The target is DNA-directed RNA polymerase subunit Rpo5 from an unclassified Pyrobaculum.

Target sequence: MCLGVSRVSLGVKEAVVIPREEAKELLRRLRLRPWQLPWIRSSDPLAQAVGAKPGDVLKIVRESPTAGEFVTYRLVVPG

Starting antibody Fv, numbered sequentially along each chain: VH: QVQLQESGPGLVQPSQSLSITCTVSGFSLTKSLIHWVRQSPGKGLEWLGVISFAGDTDYNAAFISRLSISKDNSKSQVFFKMNSLQTNDTAIYFCVRQSVQDLDVRYWGQGTLVTVSA VL: DVLMTQTPLSLPVSLGDQASISCRSSQTLLRSDGHNYLEWYLQKPGQSPKLLIYKASNRASGVPDRFSGSGSGTDFTLKISRVEAADLGVYYCFQSYSDPLTFGGGTKLEIK

In silico complex, binder last:
């Protein structure tokens, strides 16, 4: 796993693959399943950098110049 | 040509299990989600569950205690099993492809009628 | 569960008329990505449903431009500018915003 590798893409501070059970629990509270998330392709440089595989959920920590840090989640899909 | 075809038993007695096979062609199960939906006069269209490209399943909570979905990628088949059928489970059962490559791609099988009758 | 309420239940028209079908959801279908997770389907007699509109307003491939979807949040409309015989059948709205996925009760478009 390439931990700590910096990414120059759209204000991303950190990206990490979330354990499947943790992702399901987190999303269940929101009445969501992983497949209902916005997608990121497995070929995306960010997904590649963290070794994400199709079916994984990525937690992406972003930084806004005006709003500070915020977190988004994406489902890794083939392609 | 993308196709999905459901094959089921037609007639089922109450309390028995239902098994339906969805055979697909023209696409890979490793690049699609397969949803199951049924249509009945009493309840209209109901979403039952899904199996993902990676094999993960999610079920409608109303059916989770008696529903199982699995697949065999190499055979291009998705398997639907529902236990403890009652007469109100009479419906047309569909498998539905959701592509992960194209957001507007939805392909429905032609459906298979399952009648639950003593 | 997200309740999807369609009106009217039956919509009699003459060929060439404009038709308008309403769908209301019990909660917002708008996500922070700016998209409404609302679809429209047409089921013709004896056929499976076919996708017409995704994300509230985008026509699926091969759908004529006389079909248009609009609305946001909880209130959505499908319009058919000039009804043709091929448009007759039952229209369903569908939400993919929240588990479980749910359909509206349907609107039957039929000849007067």
């Amino acid at each position: 796993m390439c931990l700590g590798v910096s990414r120059v893409s759209l204000g991303v501070k950190e990206a990490v693959v979330i354990p499947r059970e943790e992702a399901k629990e987190l999303l269940r509270r929101l009445r969501l399943r992983p497949w209902q998330l916005p997608w990121i392709r497995s070929s995306d440089p960010l997904a590649q950098a963290v070794g994400a595989k199709p079916g994984d959920v990525l937690k992406i920590v972003r930084e806004s110049p005006t709003a500070g840090e915020f977190v988004t989640y994406r489902l890794v899909v083939p392609g | 040509q993308v196709q999905l075809q459901e094959s089921g038993p037609g007639l089922v007695q109450p309390s028995q299990s239902l098994s339906i096979t969805c055979t697909v062609s023209g696409f890979s199960l490793t690049k699609s989600l397969i949803h199951w939906v049924r249509q009945s006069p009493g309840k209209g269209l109901e979403w039952l569950g899904v199996i993902s490209f990676a094999g993960d399943t999610d079920y409608n909570a109303a059916f989770i205690s008696r529903l199982s979905i699995s697949k065999d990628n190499s055979k291009s088949q998705v398997f639907f099993k529902m236990n403890s059928l009652q007469t109100n489970d009479t419906a047309i059962y569909f498998c539905v492809r959701q592509s992960v490559q194209d957001l507007d791609v939805r392909y429905w099988g032609q459906g298979t009628l399952v009648t639950v009758s003593a | 569960d997200v309740l999807m309420t369609q009106t009217p239940l039956s919509l009699p028209v003459s060929l060439g008329d404009q038709a308008s079908i309403s769908c209301r959801s019990s909660q917002t279908l708008l996500r922070s990505d700016g998209h409404n997770y609302l679809e429209w389907y047409l089921q013709k007699p004896g056929q499976s449903p076919k996708l017409l509109i995704y994300k509230a307003s985008n026509r699926a491939s091969g759908v004529p431009d006389r079909f248009s979807g609009s609305g946001s949040g909880t209130d959505f409309t499908l319009k058919i500018s000039r009804v043709e015989a091929a448009d007759l059948g039952v229209y369903y709205c569908f939400q993919s915003y929240s588990d479980p996925l749910t359909f509206g009760g349907g609107t039957k478009l039929e000849i007067k």

All structures and effects on binding below were computed by comparing predicted interfaces, and none was measured.

## Variant 1: VH Leu33His + Val100Asp + Asp102Gly

VH Leu33 rested on target Trp35. VH Val100 lay against target Trp39, Val77 and Pro78, with a backbone hydrogen bond to Arg41, while VH Asp102 had no steady partner. Together, the changes were predicted to strengthen binding, and this became the running best.

The pose shifted. VH His33 touched both target tryptophans and hydrogen-bonded to Trp39, VH Asp100 formed a salt bridge with target Arg41, and VH Gly102 remained unengaged. The new polar pairings plausibly helped, though this variant could not apportion the credit.

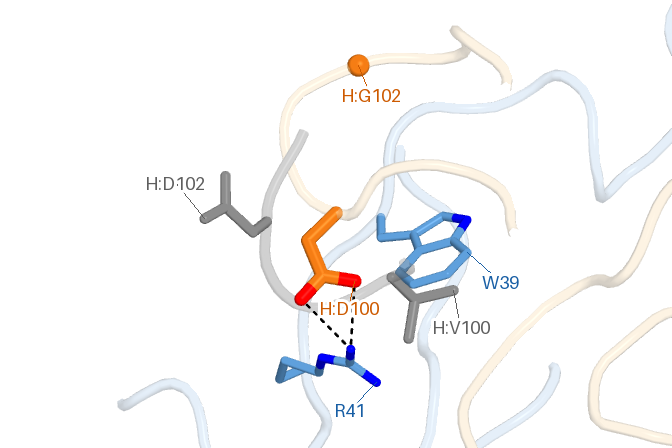
VH Val100Asp and Asp102Gly near target Trp39 and Arg41, with the old binder laid onto the new pose, old side chains gray, new ones orange and target residues blue. In every panel, a dashed line is a polar contact in that particular model; a bond that most other predictions lack is treated as absent in the text.

## Variant 2: VL Ser32Tyr

VL Ser32, in CDR-L1, only grazed target Phe70 and Val71. With tyrosine there, the modelled binder may well have bound more avidly, and the change was carried forward. The ring settled against target Leu30 and Tyr73, probably covering a hydrophobic surface beyond serine's reach.

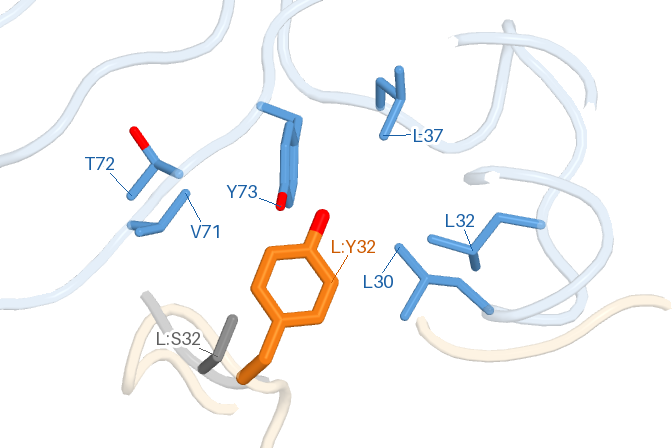
VL Ser32Tyr with target Leu30, Leu32, Leu37 and Val71 to Tyr73.

## Variant 3: VH Gln98Pro

VH Gln98, in CDR-H3, touched target Trp39 and hydrogen-bonded to the backbone of Trp35. The computed verdict on proline was favorable, making this the running best. Proline gave up that bond but stayed against Trp39, and VH Gln101 gained a backbone-to-backbone hydrogen bond with the same residue. It may have braced the loop in a shape suited to this target strand.

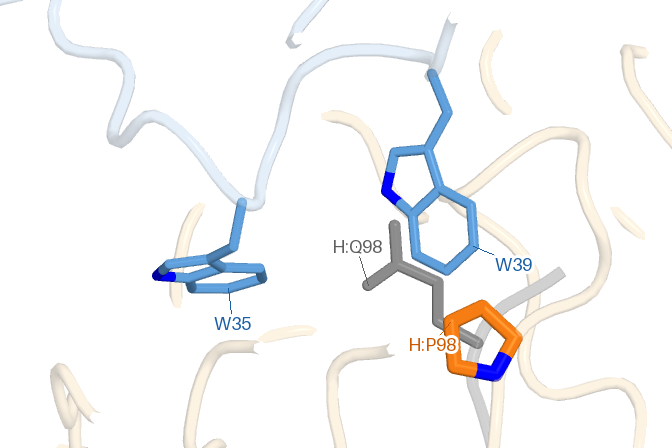
VH Gln98Pro with target Trp35 and Trp39.

## Variant 4: VH Lys31Ser

VH Lys31 lay along target Pro78 and Gly79, its backbone hydrogen-bonded to Arg41. Serine left predicted binding about as it was, so the running best stood. The backbone bond survived while the other contacts disappeared, suggesting that the long side chain contributed little.

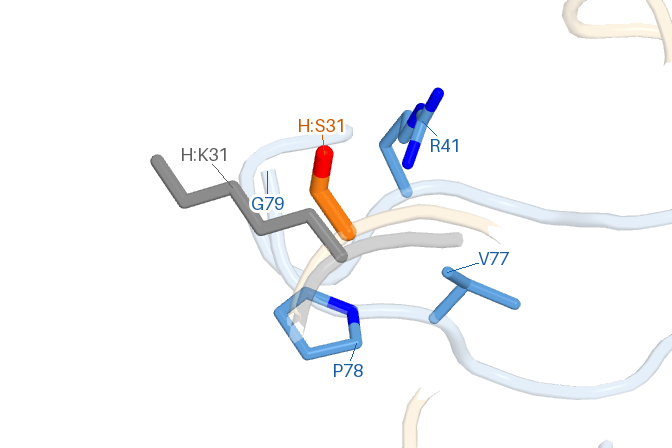
VH Lys31Ser with target Arg41 and Val77 to Gly79.

## Variant 5: VH Ser32Gln

VH Ser32, in CDR-H1, just brushed target Trp39. With glutamine, the binder was expected to bind far less avidly, and the change was dropped. Glutamine made fuller contact with Trp39, and some like-charge approaches elsewhere vanished, so the contacts did not explain the loss. Crowding beside VH His33 was one possibility.

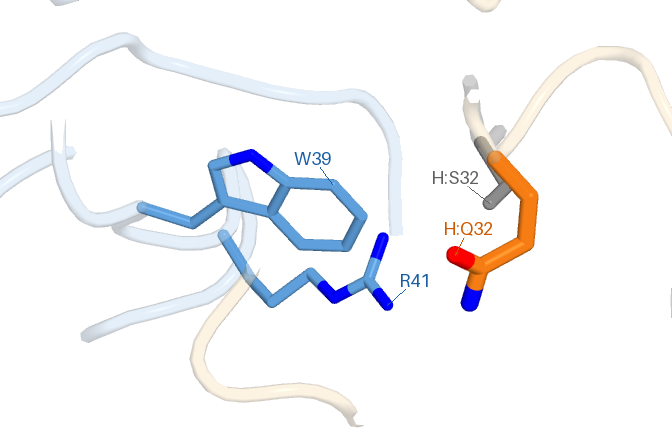
VH Ser32Gln with target Trp39 and Arg41.

## Variant 6: VH Ser99Val + VH Leu103Ile + VL Asp33Val

VH Ser99 skimmed target Trp39, VH Leu103 covered target Gln36, Leu37 and Pro38, and VL Asp33 touched target Thr72. The predicted verdict was unfavorable, and the set was discarded.

VH Val99 remained marginal, VH Ile103 lost steady contact, and VL Val33 met target Ala67 instead. The hydrogen bonds from VH Gln101 and VL Arg31 also went. Branching near the backbone may have distorted CDR-H3, but no single change could be blamed.

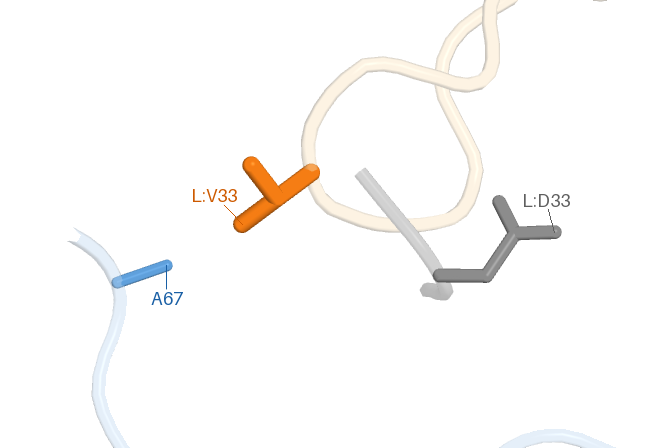
VL Asp33Val near target Ala67, with the old binder laid onto the new pose.

## Variant 7: VH Thr30Ser

VH Thr30 made only glancing contact with target Pro78. Serine had no clear effect on computed binding and was not adopted. It sat just as loosely, so the missing methyl group had presumably done little.

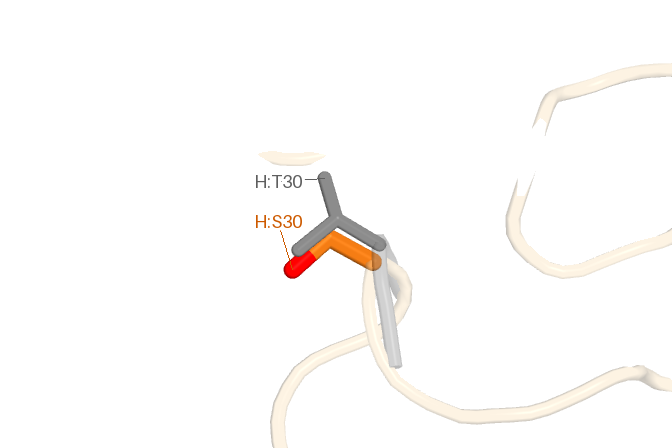
VH Thr30Ser, with no target residue close enough to be drawn.

## Variant 8: VL Tyr97Ala

VL Tyr97, in CDR-L3, lay at the fringe of target Leu32 and Gln36. With alanine, the modelled binder bound much as before, leaving the running best in place. The faint contacts persisted, and VL Tyr32 gained a hydrogen bond to the backbone of target Tyr73. The deleted ring apparently carried little of the interface.

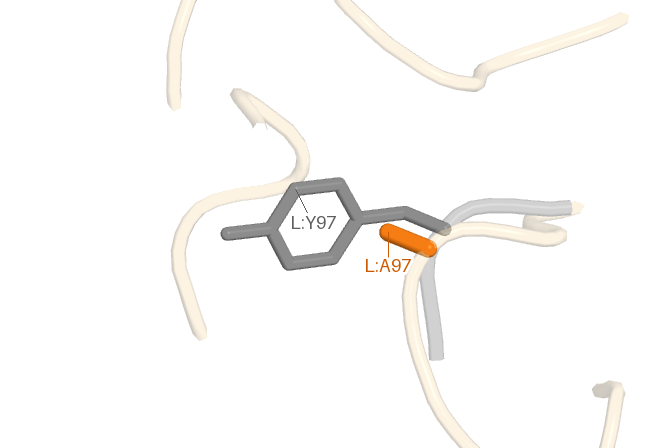
VL Tyr97Ala, with no target residue near enough to show.

## Variant 9: VH His33Leu + Thr57Pro + Pro98Thr

VH His33 touched target Trp35 and hydrogen-bonded to Trp39, VH Thr57 grazed target Arg33, and VH Pro98 leaned on Trp39. The computed verdict was strongly unfavorable, and none of the changes was kept.

VH Leu33 reached both tryptophans without the hydrogen bond, VH Pro57 had no steady contact, and VH Thr98 drew back from Trp39. A looser hold on that tryptophan was a likely cause, though the changes were confounded.

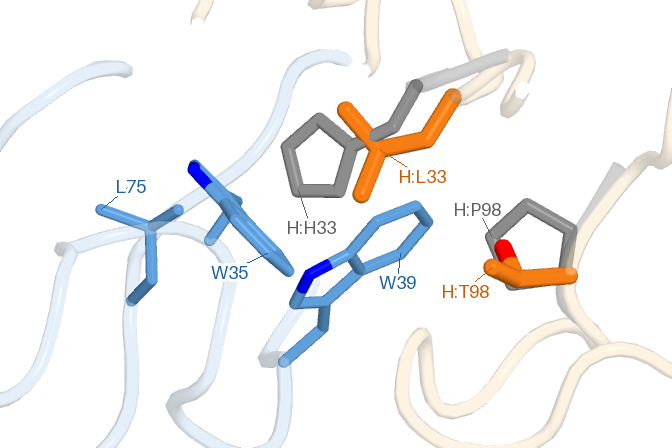
VH His33Leu and Pro98Thr with target Trp35, Trp39 and Leu75.

## Variant 10: VL Leu101Tyr

VL Leu101, in CDR-L3, sat against target Trp35. Tyrosine left predicted binding essentially unchanged and was not retained. It kept Trp35 and reached target Gln36, while VH Asp58 lost its packing with target Arg33. There seemed to be room for a ring, but no net reward.

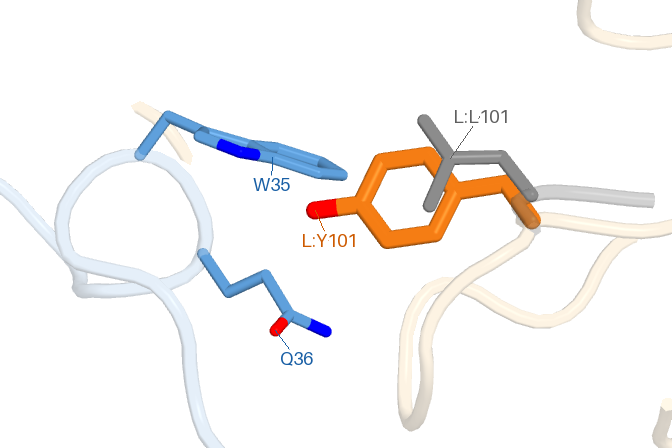
VL Leu101Tyr with target Trp35 and Gln36.

## Variant 11: VL Asp99Ser

VL Asp99 also bordered target Trp35. With serine, the binder was expected to bind about as avidly, so the running best held. Serine maintained the contact, suggesting that the negative charge was dispensable in this pose.

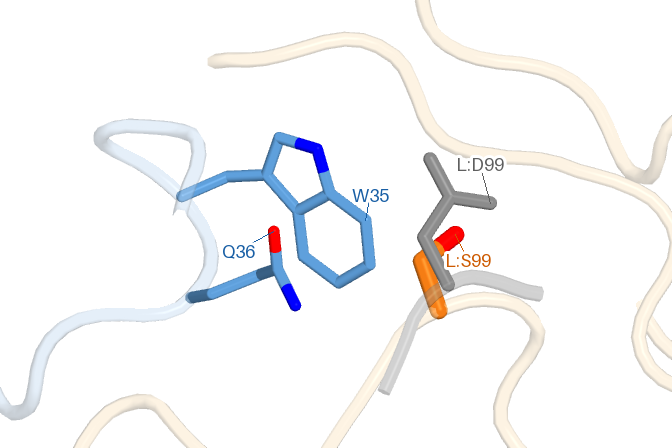
VL Asp99Ser with target Trp35 and Gln36.

## Variant 12: VH Phe53Asn

VH Phe53, in CDR-H2, nestled among target Pro54, Leu75, Val77 and Pro78. The predicted verdict on asparagine was sharply unfavorable, and it was rejected. Only light contact with Val77 and Pro78 remained. A small polar amide probably could not replace the ring on this nonpolar patch.

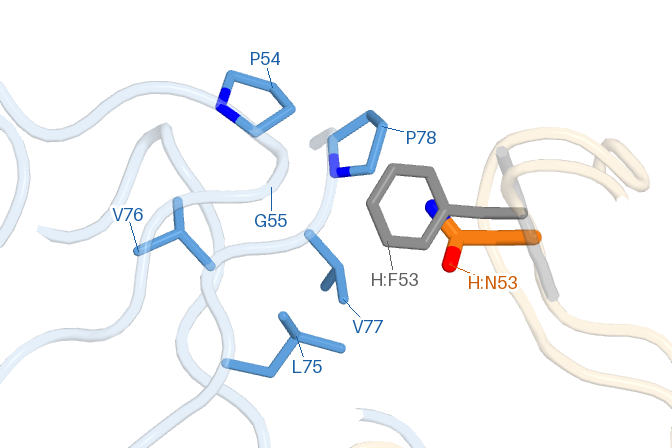
VH Phe53Asn with target Pro54, Gly55 and Leu75 to Pro78.

## Variant 13: VL Ser98Tyr

VL Ser98 scarcely reached target Gln36. Tyrosine made little difference to computed binding and was not carried forward. Although neighboring VL Tyr97 gained a backbone hydrogen bond to Gln36, the new ring stayed peripheral, apparently finding nothing to cover.

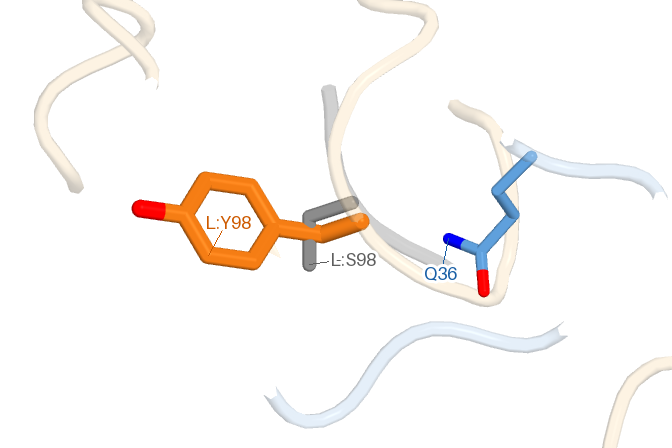
VL Ser98Tyr with target Gln36.

## Variant 14: VH His33Leu

VH His33 spanned target Trp35 and Trp39, hydrogen-bonding to the latter. With this reversion alone, the modelled binder bound far less avidly, so histidine stayed. Leucine touched Trp39 but lost both Trp35 and the hydrogen bond, and VH Phe53 slipped off target Pro54. Histidine's flat, polar ring thus appeared important, and its removal could have sufficed to explain variant 9.

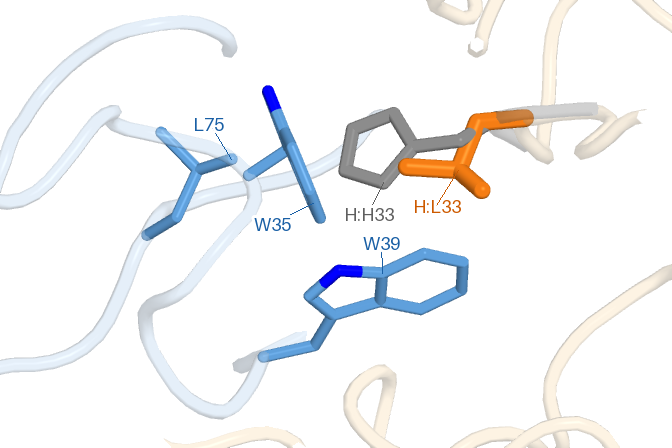
VH His33Leu with target Trp35, Trp39 and Leu75.

## Variant 15: VH Gly102Asp + VL Tyr32Leu + VL Leu101Asp

VH Gly102 lay lightly against target Trp35, Leu37 and Trp39. VL Tyr32 covered target Leu30 and Tyr73, and VL Leu101 flanked Trp35. The computed verdict was heavily unfavorable, and the running best stood.

VH Asp102 found no steady partner, VL Leu32 merely brushed target Phe70 and Val71, and VL Asp101 put a charge beside Trp35. VH Gln101 also traded its backbone bond for packing against target Trp39 to Arg41. Any of these could have contributed.

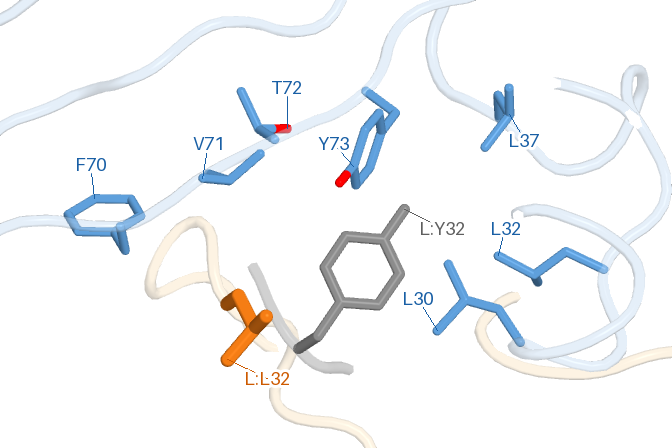
VL Tyr32Leu with target Leu30, Leu32, Leu37 and Phe70 to Tyr73.

## Variant 16: VL Arg31Phe

VL Arg31, in CDR-L1, ran alongside target Leu32 and hydrogen-bonded to the backbone of Gln36. Phenylalanine was predicted to weaken binding greatly and was dropped. It kept the Leu32 contact but lost the bond, so either that loss or the rigid ring might have been responsible.

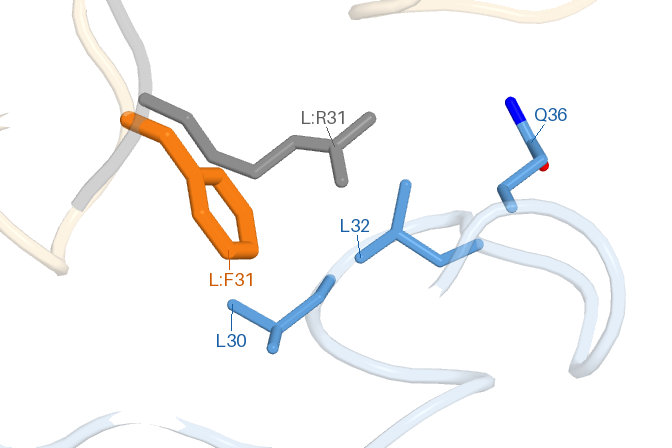
VL Arg31Phe with target Leu30, Leu32 and Gln36.

## Variant 17: VL Arg31Met

Here methionine replaced the same arginine, the partner of target Leu32 and Gln36. The binder was expected to bind much as before, and arginine was retained. Methionine also kept Leu32 and lost the hydrogen bond, while VL Tyr32 gained one to the backbone of target Tyr73. This suggested that phenylalanine's problem was shape, and that a slender, flexible chain mattered more than charge.

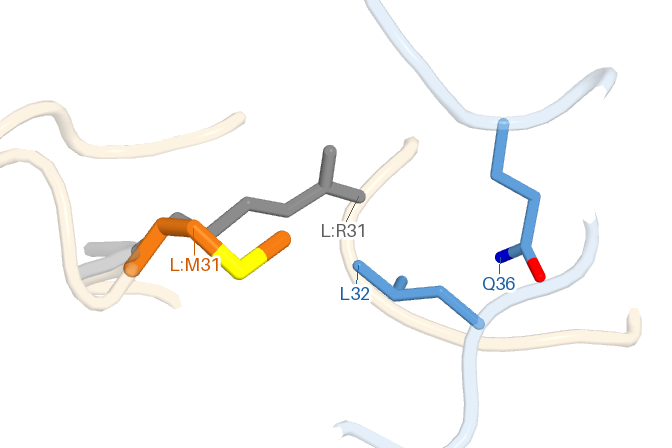
VL Arg31Met with target Leu32 and Gln36.

## Variant 18: VH Val50Tyr + VH Leu103Ser + VL Arg31Tyr

VH Val50 touched target Trp35, VH Leu103 covered target Gln36 to Pro38, and VL Arg31 engaged target Leu32 and Gln36. The predicted verdict was markedly unfavorable, and the set was discarded.

The pose shifted. VH Tyr50 still met Trp35, but VH Ser103 made only faint contacts and VL Tyr31 lacked the hydrogen bond. VH Asp58 lost its packing with target Arg33 and Trp35, as did VL Tyr32 with target Tyr73. The result fitted a dislike of rings at VL position 31 without isolating it.

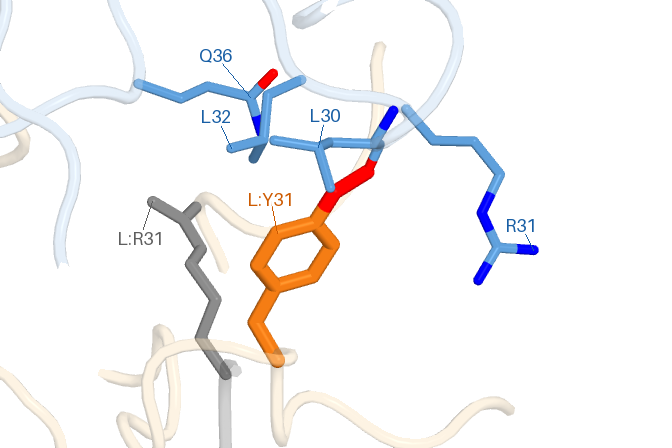
VL Arg31Tyr with target Leu30, Arg31, Leu32 and Gln36.

## The overall best design

The best design was variant 3, carrying VH Leu33His + Gln98Pro + Val100Asp + Asp102Gly and VL Ser32Tyr. Its predicted binding was far better than the start's, with a confidently modelled interface.

Final sequence: VH: QVQLQESGPGLVQPSQSLSITCTVSGFSLTKSHIHWVRQSPGKGLEWLGVISFAGDTDYNAAFISRLSISKDNSKSQVFFKMNSLQTNDTAIYFCVRPSDQGLDVRYWGQGTLVTVSA VL: DVLMTQTPLSLPVSLGDQASISCRSSQTLLRYDGHNYLEWYLQKPGQSPKLLIYKASNRASGVPDRFSGSGSGTDFTLKISRVEAADLGVYYCFQSYSDPLTFGGGTKLEIK

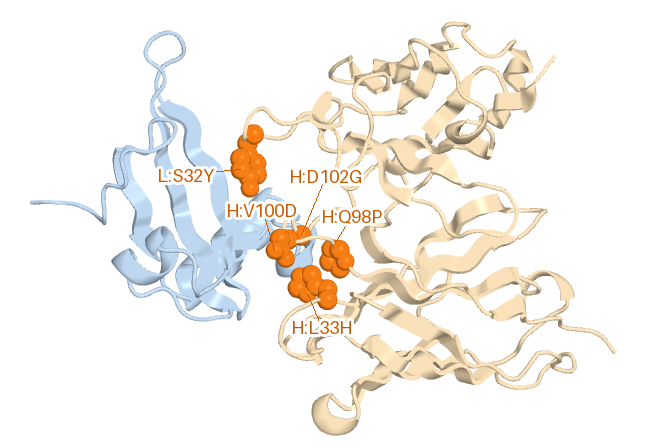
The whole final complex, with the target pale blue, the binder pale orange and side chains that differ from the start as orange spheres.

## What this target wants

The predictions favored a close fit around target Trp35 and Trp39. Histidine at VH 33 engaged both, and proline at VH 98 supported Trp39. VH His35, Trp47, Val50 and Asp58 and VL Asp99 and Leu101 surrounded Trp35. On the flanks, the models favored phenylalanine at VH 53 for the target's Pro54, Leu75, Val77 and Pro78 patch, and tyrosine at VL 32 for target Leu30 and Tyr73.

VH Asp58 and Asp100 paired with target Arg33 and Arg41, and VH Leu103 covered target Gln36 to Pro38, although none of these was changed alone. VL 31 appeared to need a flexible chain such as arginine or methionine.

The predictions argued against leucine at VH 33, glutamine in place of the small VH Ser32, a small polar residue at VH 53 and a ring at VL 31. The substitutions tried singly at VH 30 and 31 and at VL 97, 98, 99 and 101 were tolerated, but offered no predicted gain.